A binder at this site on archaeal large ribosomal subunit protein eL30 has to handle charge and grease side by side. A helix presents two acidic side chains next to a leucine, and the loop that follows mixes hydrophobic residues with polar backbone groups.

Target sequence: MDIDKELRRADRTGEVVLGSKKVLEAIKHGNAKLVLITPNCSDSTTLEINQTTELGKIPTHMYNGTSEDLGLAFGKPFLVSAAAIIDPGNSQILQLGGTISES

Starting nanobody (VHH): EVQLVESGGGLVQPGGSLRLSCAASGSIFIIFIMAWYRQAPGKGRELVAGITSSRKTKYADSVKGRFTISRDNAKNTLYLQMNSLRPEDTAVYYCAFAVEEEDIQEDETYWGQGTLVTVSS

Structure prediction before any mutation:
Amino acid sequence: MDIDKELRRADRTGEVVLGSKKVLEAIKHGNAKLVLITPNCSDSTTLEINQTTELGKIPTHMYNGTSEDLGLAFGKPFLVSAAAIIDPGNSQILQLGGTISES
Amino acid sequence: EVQLVESGGGLVQPGGSLRLSCAASGSIFIIFIMAWYRQAPGKGRELVAGITSSRKTKYADSVKGRFTISRDNAKNTLYLQMNSLRPEDTAVYYCAFAVEEEDIQEDETYWGQGTLVTVSS
Repeated sequence: MDIDKELRRADRTGEVVLGSKKVLEAIKHGNAKLVLITPNCSDSTTLEINQTTELGKIPTHMYNGTSEDLGLAFGKPFLVSAAAIIDPGNSQILQLGGTISES
Repeated sequence: EVQLVESGGGLVQPGGSLRLSCAASGSIFIIFIMAWYRQAPGKGRELVAGITSSRKTKYADSVKGRFTISRDNAKNTLYLQMNSLRPEDTAVYYCAFAVEEEDIQEDETYWGQGTLVTVSS
């Protein structure tokens, strides 16, 4: 799976929210189906997202790239430290919500 | 104050080449994302190519293999080499720079005024 291509497809054909504040709101409202976090997202923000997704049983995926890479993956000229998939549209992006037990 | 100035646009025949430049002036700590966008008449603005501060690149599918993005961090200058140009590449090309590291809640992006590229058959 080309993750960046599937992210663009979800954005074009479905619904995604960008930025940690909007991600937290989406999790709390029960709208998020998958959350992506970047490795350079701040420790406090990462902790808050993980605690909130754990309570809501929402899969979290660590994006293999920085907030610059994720911003460009969505075709945006700005940094994105976290994103939430609300509606995957025609994308296969929700497959990233696989279990940690794959190891 | 930050100012972005595009140059290199013009009229070219199909199959030709152009090299666009975008220079930043003013006091800037770091530029993170640099990107080229284009807007054809009657259409929305679309990403053409982007490049990160570590020089990782992304291209729109319509330009892969024909366009090359690059940046000179010492000069705060962004380039787009456009080869094998087609009439569908006709658009106003804009550069955009991201200078804020923060997560987005506000669009802190600097945009140029645009440079026209016309590919005439």

Numbering is sequential along each chain, not by an antibody scheme. All structures and binding effects here are computed, and however plausible, none has been measured.

At the start, the binder's CDR2 meets target Glu68 and Asp69, its CDR1 spans helix and loop, and its framework and CDR3 residues gather around target Pro77. Each step mutates the baseline, meaning the best design so far.

## Step 1: T109L

Binder Thr109, in CDR3, rests against target Pro77. The takeaway for T109L is that predicted binding deteriorates, so threonine stays. The variant has no reliable pose to inspect, but leucine is larger and lacks a hydroxyl, and either difference could matter beside the target loop.

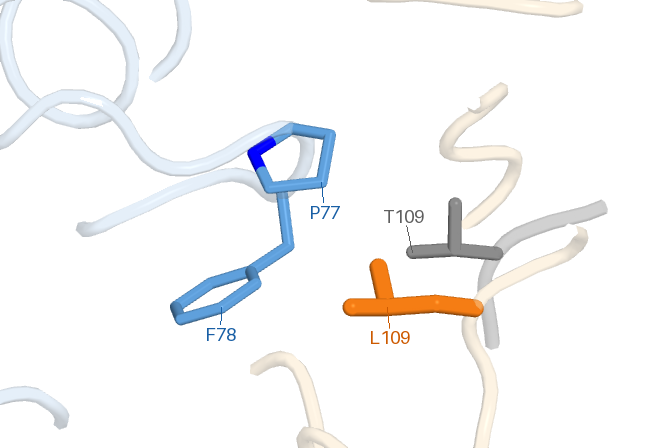
T109L beside target Pro77 and Phe78, with the old side chain gray, the new one orange and target residues blue. Only one of the repeated predictions is pictured each time, with dashes for its possible hydrogen bonds; the description keeps to bonds found in a majority of the models.

## Step 2: S53P

In CDR2, binder Ser53 hydrogen-bonds to target Glu68 through both backbone and side chain. Placed in the baseline, S53P shifts predicted binding sharply for the worse and is dropped. No dependable pose emerges. Proline has neither a backbone NH nor a hydroxyl, so it probably forfeits both bonds to the carboxylate.

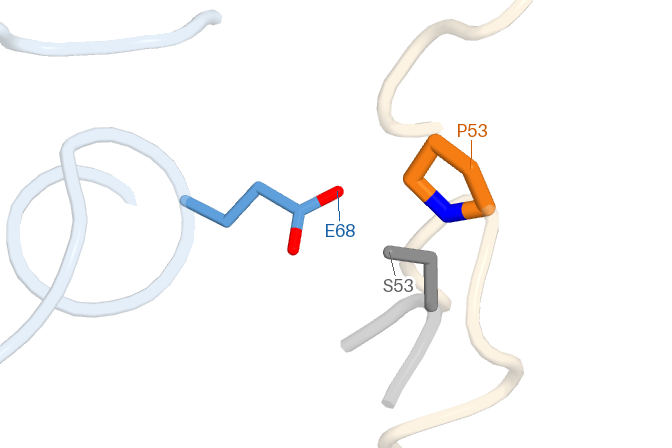
S53P with target Glu68.

## Step 3: T52M

Binder Thr52 also lies against target Glu68. The predicted outcome for T52M is a large loss of affinity, and the baseline stands. The variant's placement is uncertain, but methionine's long side chain may disturb the close polar fit around Glu68.

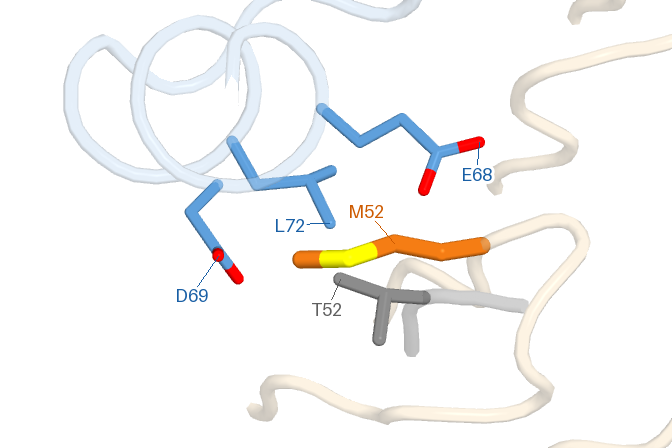
T52M near target Glu68, Asp69 and Leu72.

## Step 4: G50N

Binder Gly50, in CDR2, only grazes target Leu72. For the G50N variant, the expected strength of binding shrinks greatly, so glycine remains. The complex cannot be modelled with confidence. There may be little room here, or an amide may be a poor neighbor for the target's leucine.

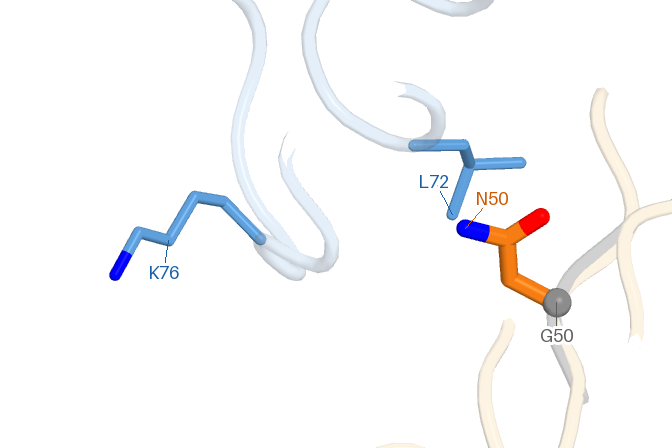
G50N laid onto the earlier design's pose, with target Leu72 and Lys76.

## Step 5: A96I

The methyl group of binder Ala96, at the base of CDR3, touches target Pro77. Computed for A96I: much weaker binding to the target. The mutation is discarded. No pose is trustworthy, though isoleucine may be too bulky beside a proline already flanked by binder Tyr37 and Trp111.

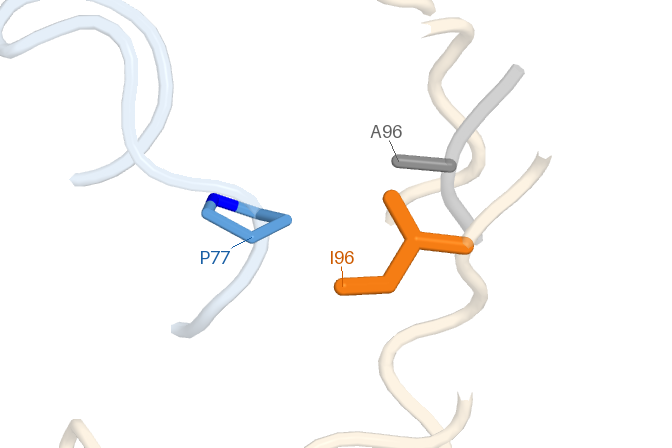
A96I beside target Pro77.

## Step 6: K58H

Binder Lys58, in CDR2, leans on target Leu72. The takeaway for K58H is that predicted binding improves, and this variant becomes the baseline.

His58 keeps the Leu72 contact while also touching and hydrogen-bonding to target Asp69. Elsewhere, binder Leu47 reaches target Leu72 and binder Glu106 reaches target Phe78, while binder Ile33 leaves target Pro77. The imidazole probably suits this boundary because it offers a polar nitrogen to the acid and a flat surface to the leucine.

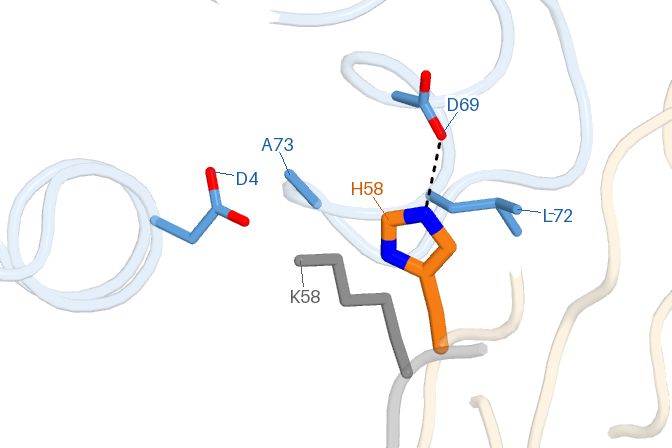
K58H among target Asp4, Asp69, Leu72 and Ala73.

## Step 7: I51E

Binder Ile51, in CDR2, has only marginal contact with target Leu72. In the baseline, I51E produces a strongly unfavorable shift in computed binding and is not kept. Glu51 touches Leu72 just as faintly, so the contacts do not explain the loss. This position usually faces a nanobody's core, where a charge could unsettle CDR2.

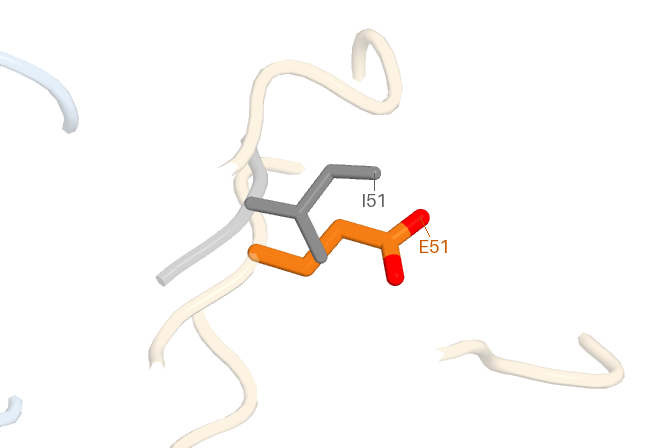
I51E, with no target residue close enough to be drawn.

## Step 8: A98W/D103Q

In CDR3, binder Ala98 brushes target Pro77, Phe78 and Leu79. Binder Asp103 contacts target Gly19 and Ser81, hydrogen-bonding to the Ser81 side chain and the backbones of target Ser20 and Ser81. The predicted outcome for A98W/D103Q is a large loss of affinity, and neither mutation is retained.

No convincing pose is found. Tryptophan may crowd the loop, or glutamine may disrupt the hydrogen bonds, but the two effects cannot be separated.

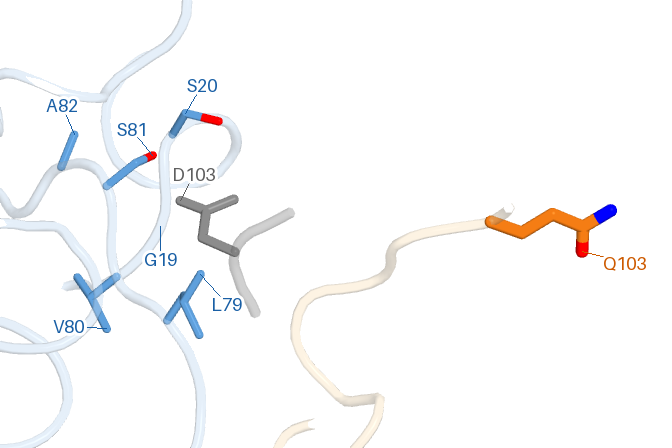
D103Q laid onto the earlier design's pose, with target Gly19, Ser20, Leu79, Val80, Ser81 and Ala82.

## Step 9: F32L/D107Y

Binder Phe32, in CDR1, sits against target Glu68 and Leu79, while Asp107 in CDR3 has no consistent target partner. For the F32L/D107Y variant, the modelled strength of binding grows, and both mutations enter the baseline.

Leu32 keeps both of phenylalanine's partners, and Tyr107 adds a contact with Leu79. Binder Ile33 regains target Pro77, although binder Asp103 loses its hydrogen bonds to target Ser20 and Ser81. Better hydrophobic cover of Leu79 may outweigh that loss, but neither mutation can take the credit alone.

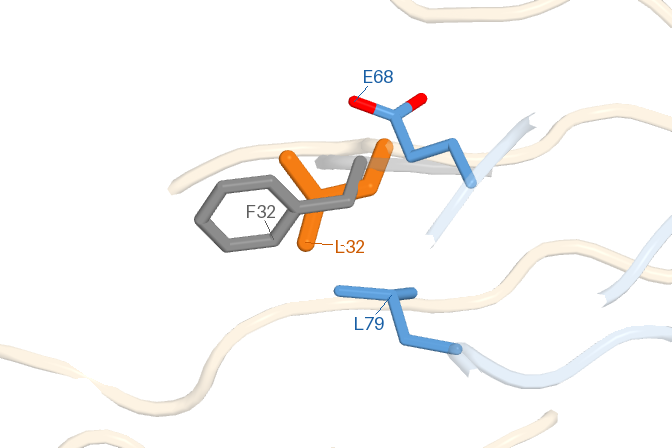
F32L with target Glu68 and Leu79.

## Step 10: L32W/G50D

Binder Leu32 contacts target Glu68 and Leu79, and binder Gly50 skims target Leu72. Computed for L32W/G50D: far weaker binding, which leaves the baseline unchanged. The bound arrangement is unresolved. Aspartate could share the difficulty of asparagine at position 50, though an oversized tryptophan could also be responsible.

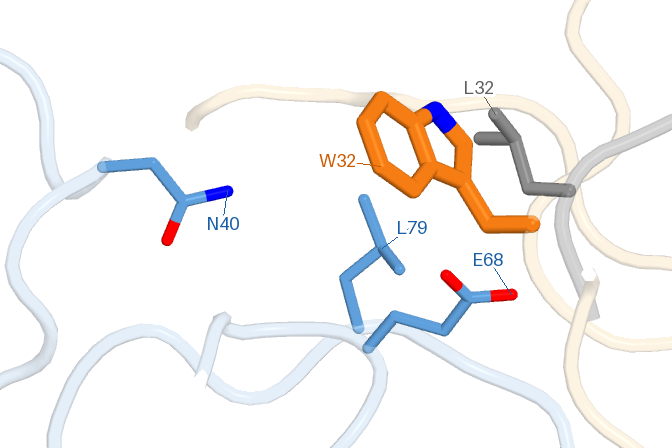
L32W near target Asn40, Glu68 and Leu79.

## Step 11: A98L

Binder Ala98 still scarcely reaches target Pro77, Phe78 and Leu79. The takeaway for A98L is that binding is expected to improve, so the mutation is carried forward.

Leu98 settles against Phe78 and Leu79, while binder Ile33 gives up its Leu79 contact. Leucine probably fills a hydrophobic gap that alanine leaves open. The position evidently accepts some extra bulk, so the loss in step 8 may reflect tryptophan's size and shape or the accompanying D103Q.

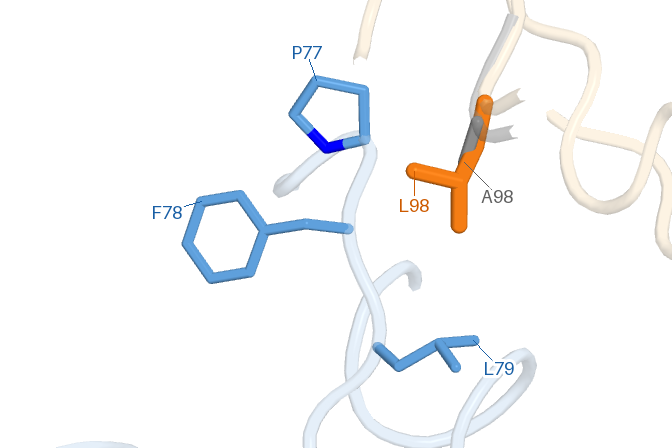
A98L beside target Pro77, Phe78 and Leu79.

## Step 12: A96V

In this baseline, binder Ala96 makes only glancing contact with target Pro77. Placed here, A96V leaves predicted binding about where it was, and alanine stays.

Val96 meets Pro77 more fully, but binder Thr109 loses a hydrogen bond to that proline's backbone, and the changes may cancel. Together with A96I, this suggests limited room, although isoleucine was tested in an earlier baseline.

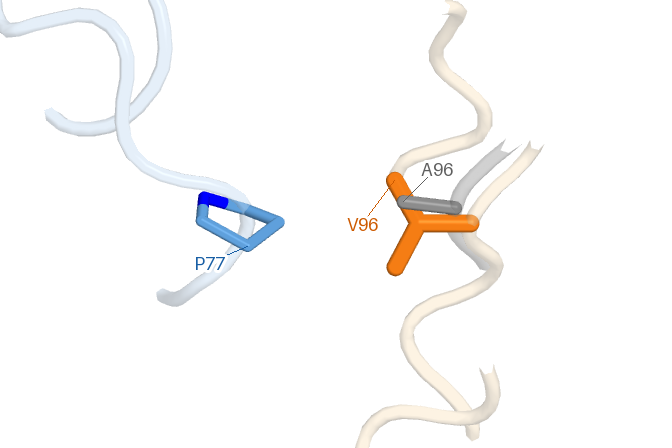
A96V with target Pro77.

## Step 13: I33N

Binder Ile33, in CDR1, bridges the target's helix and loop, touching Glu68, Leu72, Pro77 and Phe78. The predicted outcome for I33N is a steep loss of affinity, so it is set aside. The variant lacks a reliable pose. A short polar amide probably cannot replace the hydrophobic surface at the center of this interface.

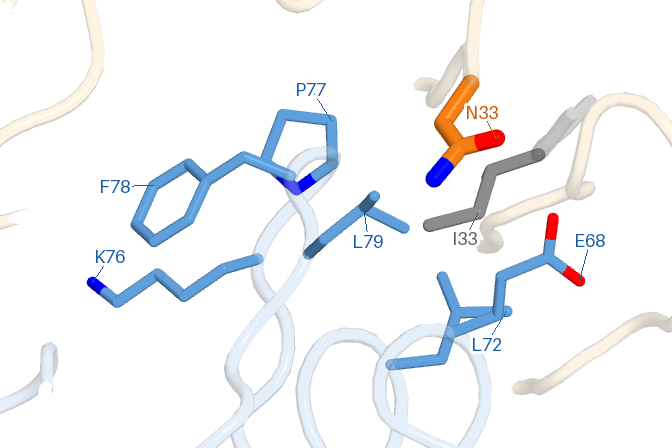
I33N among target Glu68, Leu72, Lys76, Pro77, Phe78 and Leu79.

## Step 14: I33M

The same bridging isoleucine now becomes methionine. For the I33M variant, the predicted strength of binding persists at about the same level, and the baseline keeps Ile33.

Met33 touches the same target residues and adds a hydrogen bond from its backbone to Glu68, with no clear net benefit. Read alongside I33N, this suggests that hydrophobic character matters more here than exact shape.

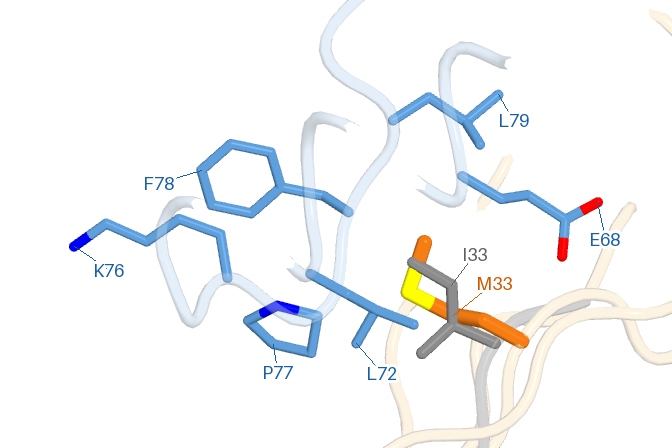
I33M among target Glu68, Leu72, Lys76, Pro77, Phe78 and Leu79.

## Step 15: H58M

Binder His58 hydrogen-bonds to target Asp69 and lies against both it and Leu72. Computed for H58M: much weaker binding, so histidine remains.

Met58 touches target Arg8, Leu72 and Ala73 but no longer Asp69. Binder Lys56 gains a salt bridge to target Asp4, while binder Leu32 and Leu47 lose target Leu79 and Leu72, respectively. Methionine cannot reproduce histidine's hydrogen bond, which may help keep the wider interface aligned.

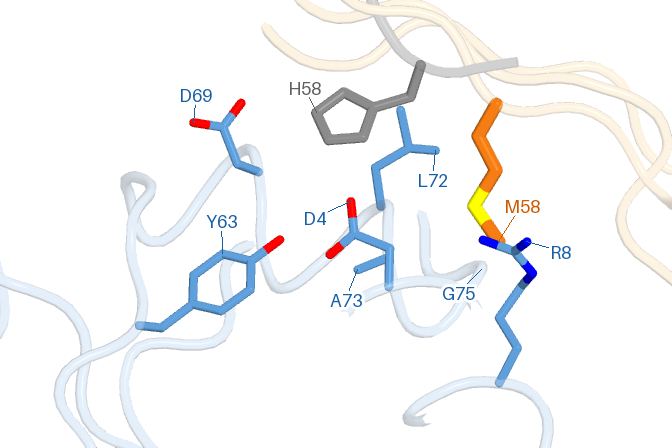
H58M with target Asp4, Arg8, Tyr63, Asp69, Leu72, Ala73 and Gly75.

## Step 16: A35I/T52V

Binder Ala35, in CDR1, lightly brushes target Leu72, and binder Thr52 rests on target Glu68. The takeaway for A35I/T52V is that predicted binding deteriorates severely, and both mutations are dropped.

Ile35 reaches target Leu72, Lys76 and Pro77, and Val52 touches Glu68 and Leu72. However, binder Ile33 loses Leu72, and binder Tyr37 no longer nestles against target Gly75 and Pro77. Added bulk may displace established contacts, or threonine's hydroxyl may be missed; neither mutation is tested alone.

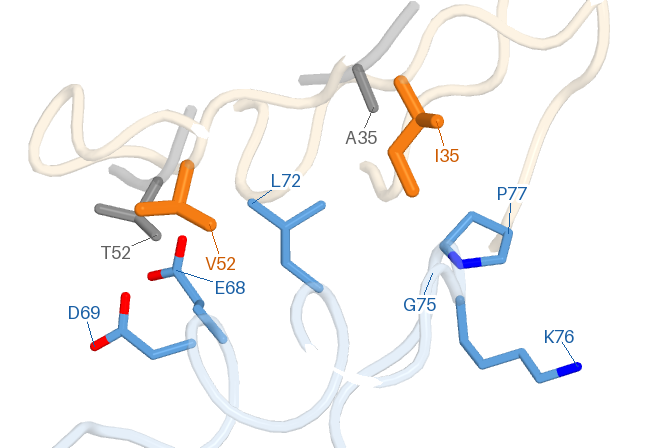
A35I/T52V with target Glu68, Asp69, Leu72, Gly75, Lys76 and Pro77.

## Step 17: I51P

Binder Ile51 remains at the fringe of target Leu72. Introduced into the baseline, I51P shifts expected binding far in the unfavorable direction and is rejected. The model gives no firm pose. Proline may distort the strand leading into CDR2, which would fit the structural role suggested by I51E.

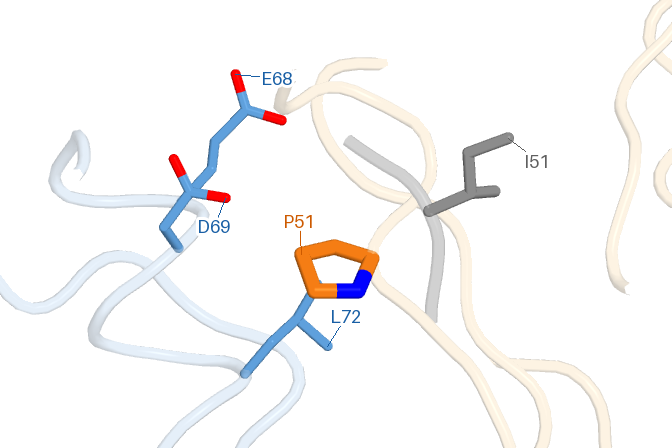
I51P laid onto the earlier design's pose, with target Glu68, Asp69 and Leu72.

## What the target wants

The best design carries F32L/K58H/A98L/D107Y and is predicted to bind far better than the start, with a confidently modelled interface.

Final sequence: EVQLVESGGGLVQPGGSLRLSCAASGSIFIILIMAWYRQAPGKGRELVAGITSSRKTHYADSVKGRFTISRDNAKNTLYLQMNSLRPEDTAVYYCAFLVEEEDIQEYETYWGQGTLVTVSS

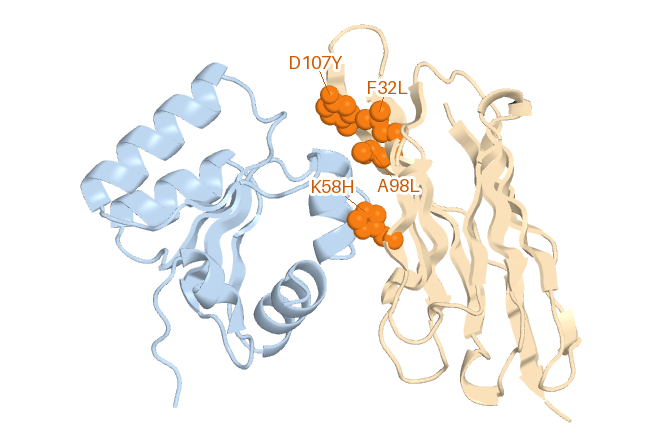
The whole final complex, with the target pale blue, the binder pale orange and side chains that differ from the start as orange spheres.

Along the target's acidic helix, the predictions favor compact hydrogen-bonding partners: binder Ser53, with Thr52 alongside, for Glu68, and binder His58 for Asp69. At the center they favor isoleucine or methionine at binder position 33, with binder Leu47 helping to cover target Leu72.

On the target loop, they favor leucine at binder position 98 against Phe78 and Leu79, and binder Leu32 and Tyr107, tested only as a pair, around Leu79. Binder Tyr37, Thr109 and Trp111 surround target Pro77, the first two also hydrogen-bonding to the loop's backbone.

The predictions favor keeping binder positions 50 and 96 small and leaving Ile51 in place. They disfavor asparagine at 33, proline at 53, methionine at 52 or 58, leucine at 109, and added contacts that come at the cost of established ones.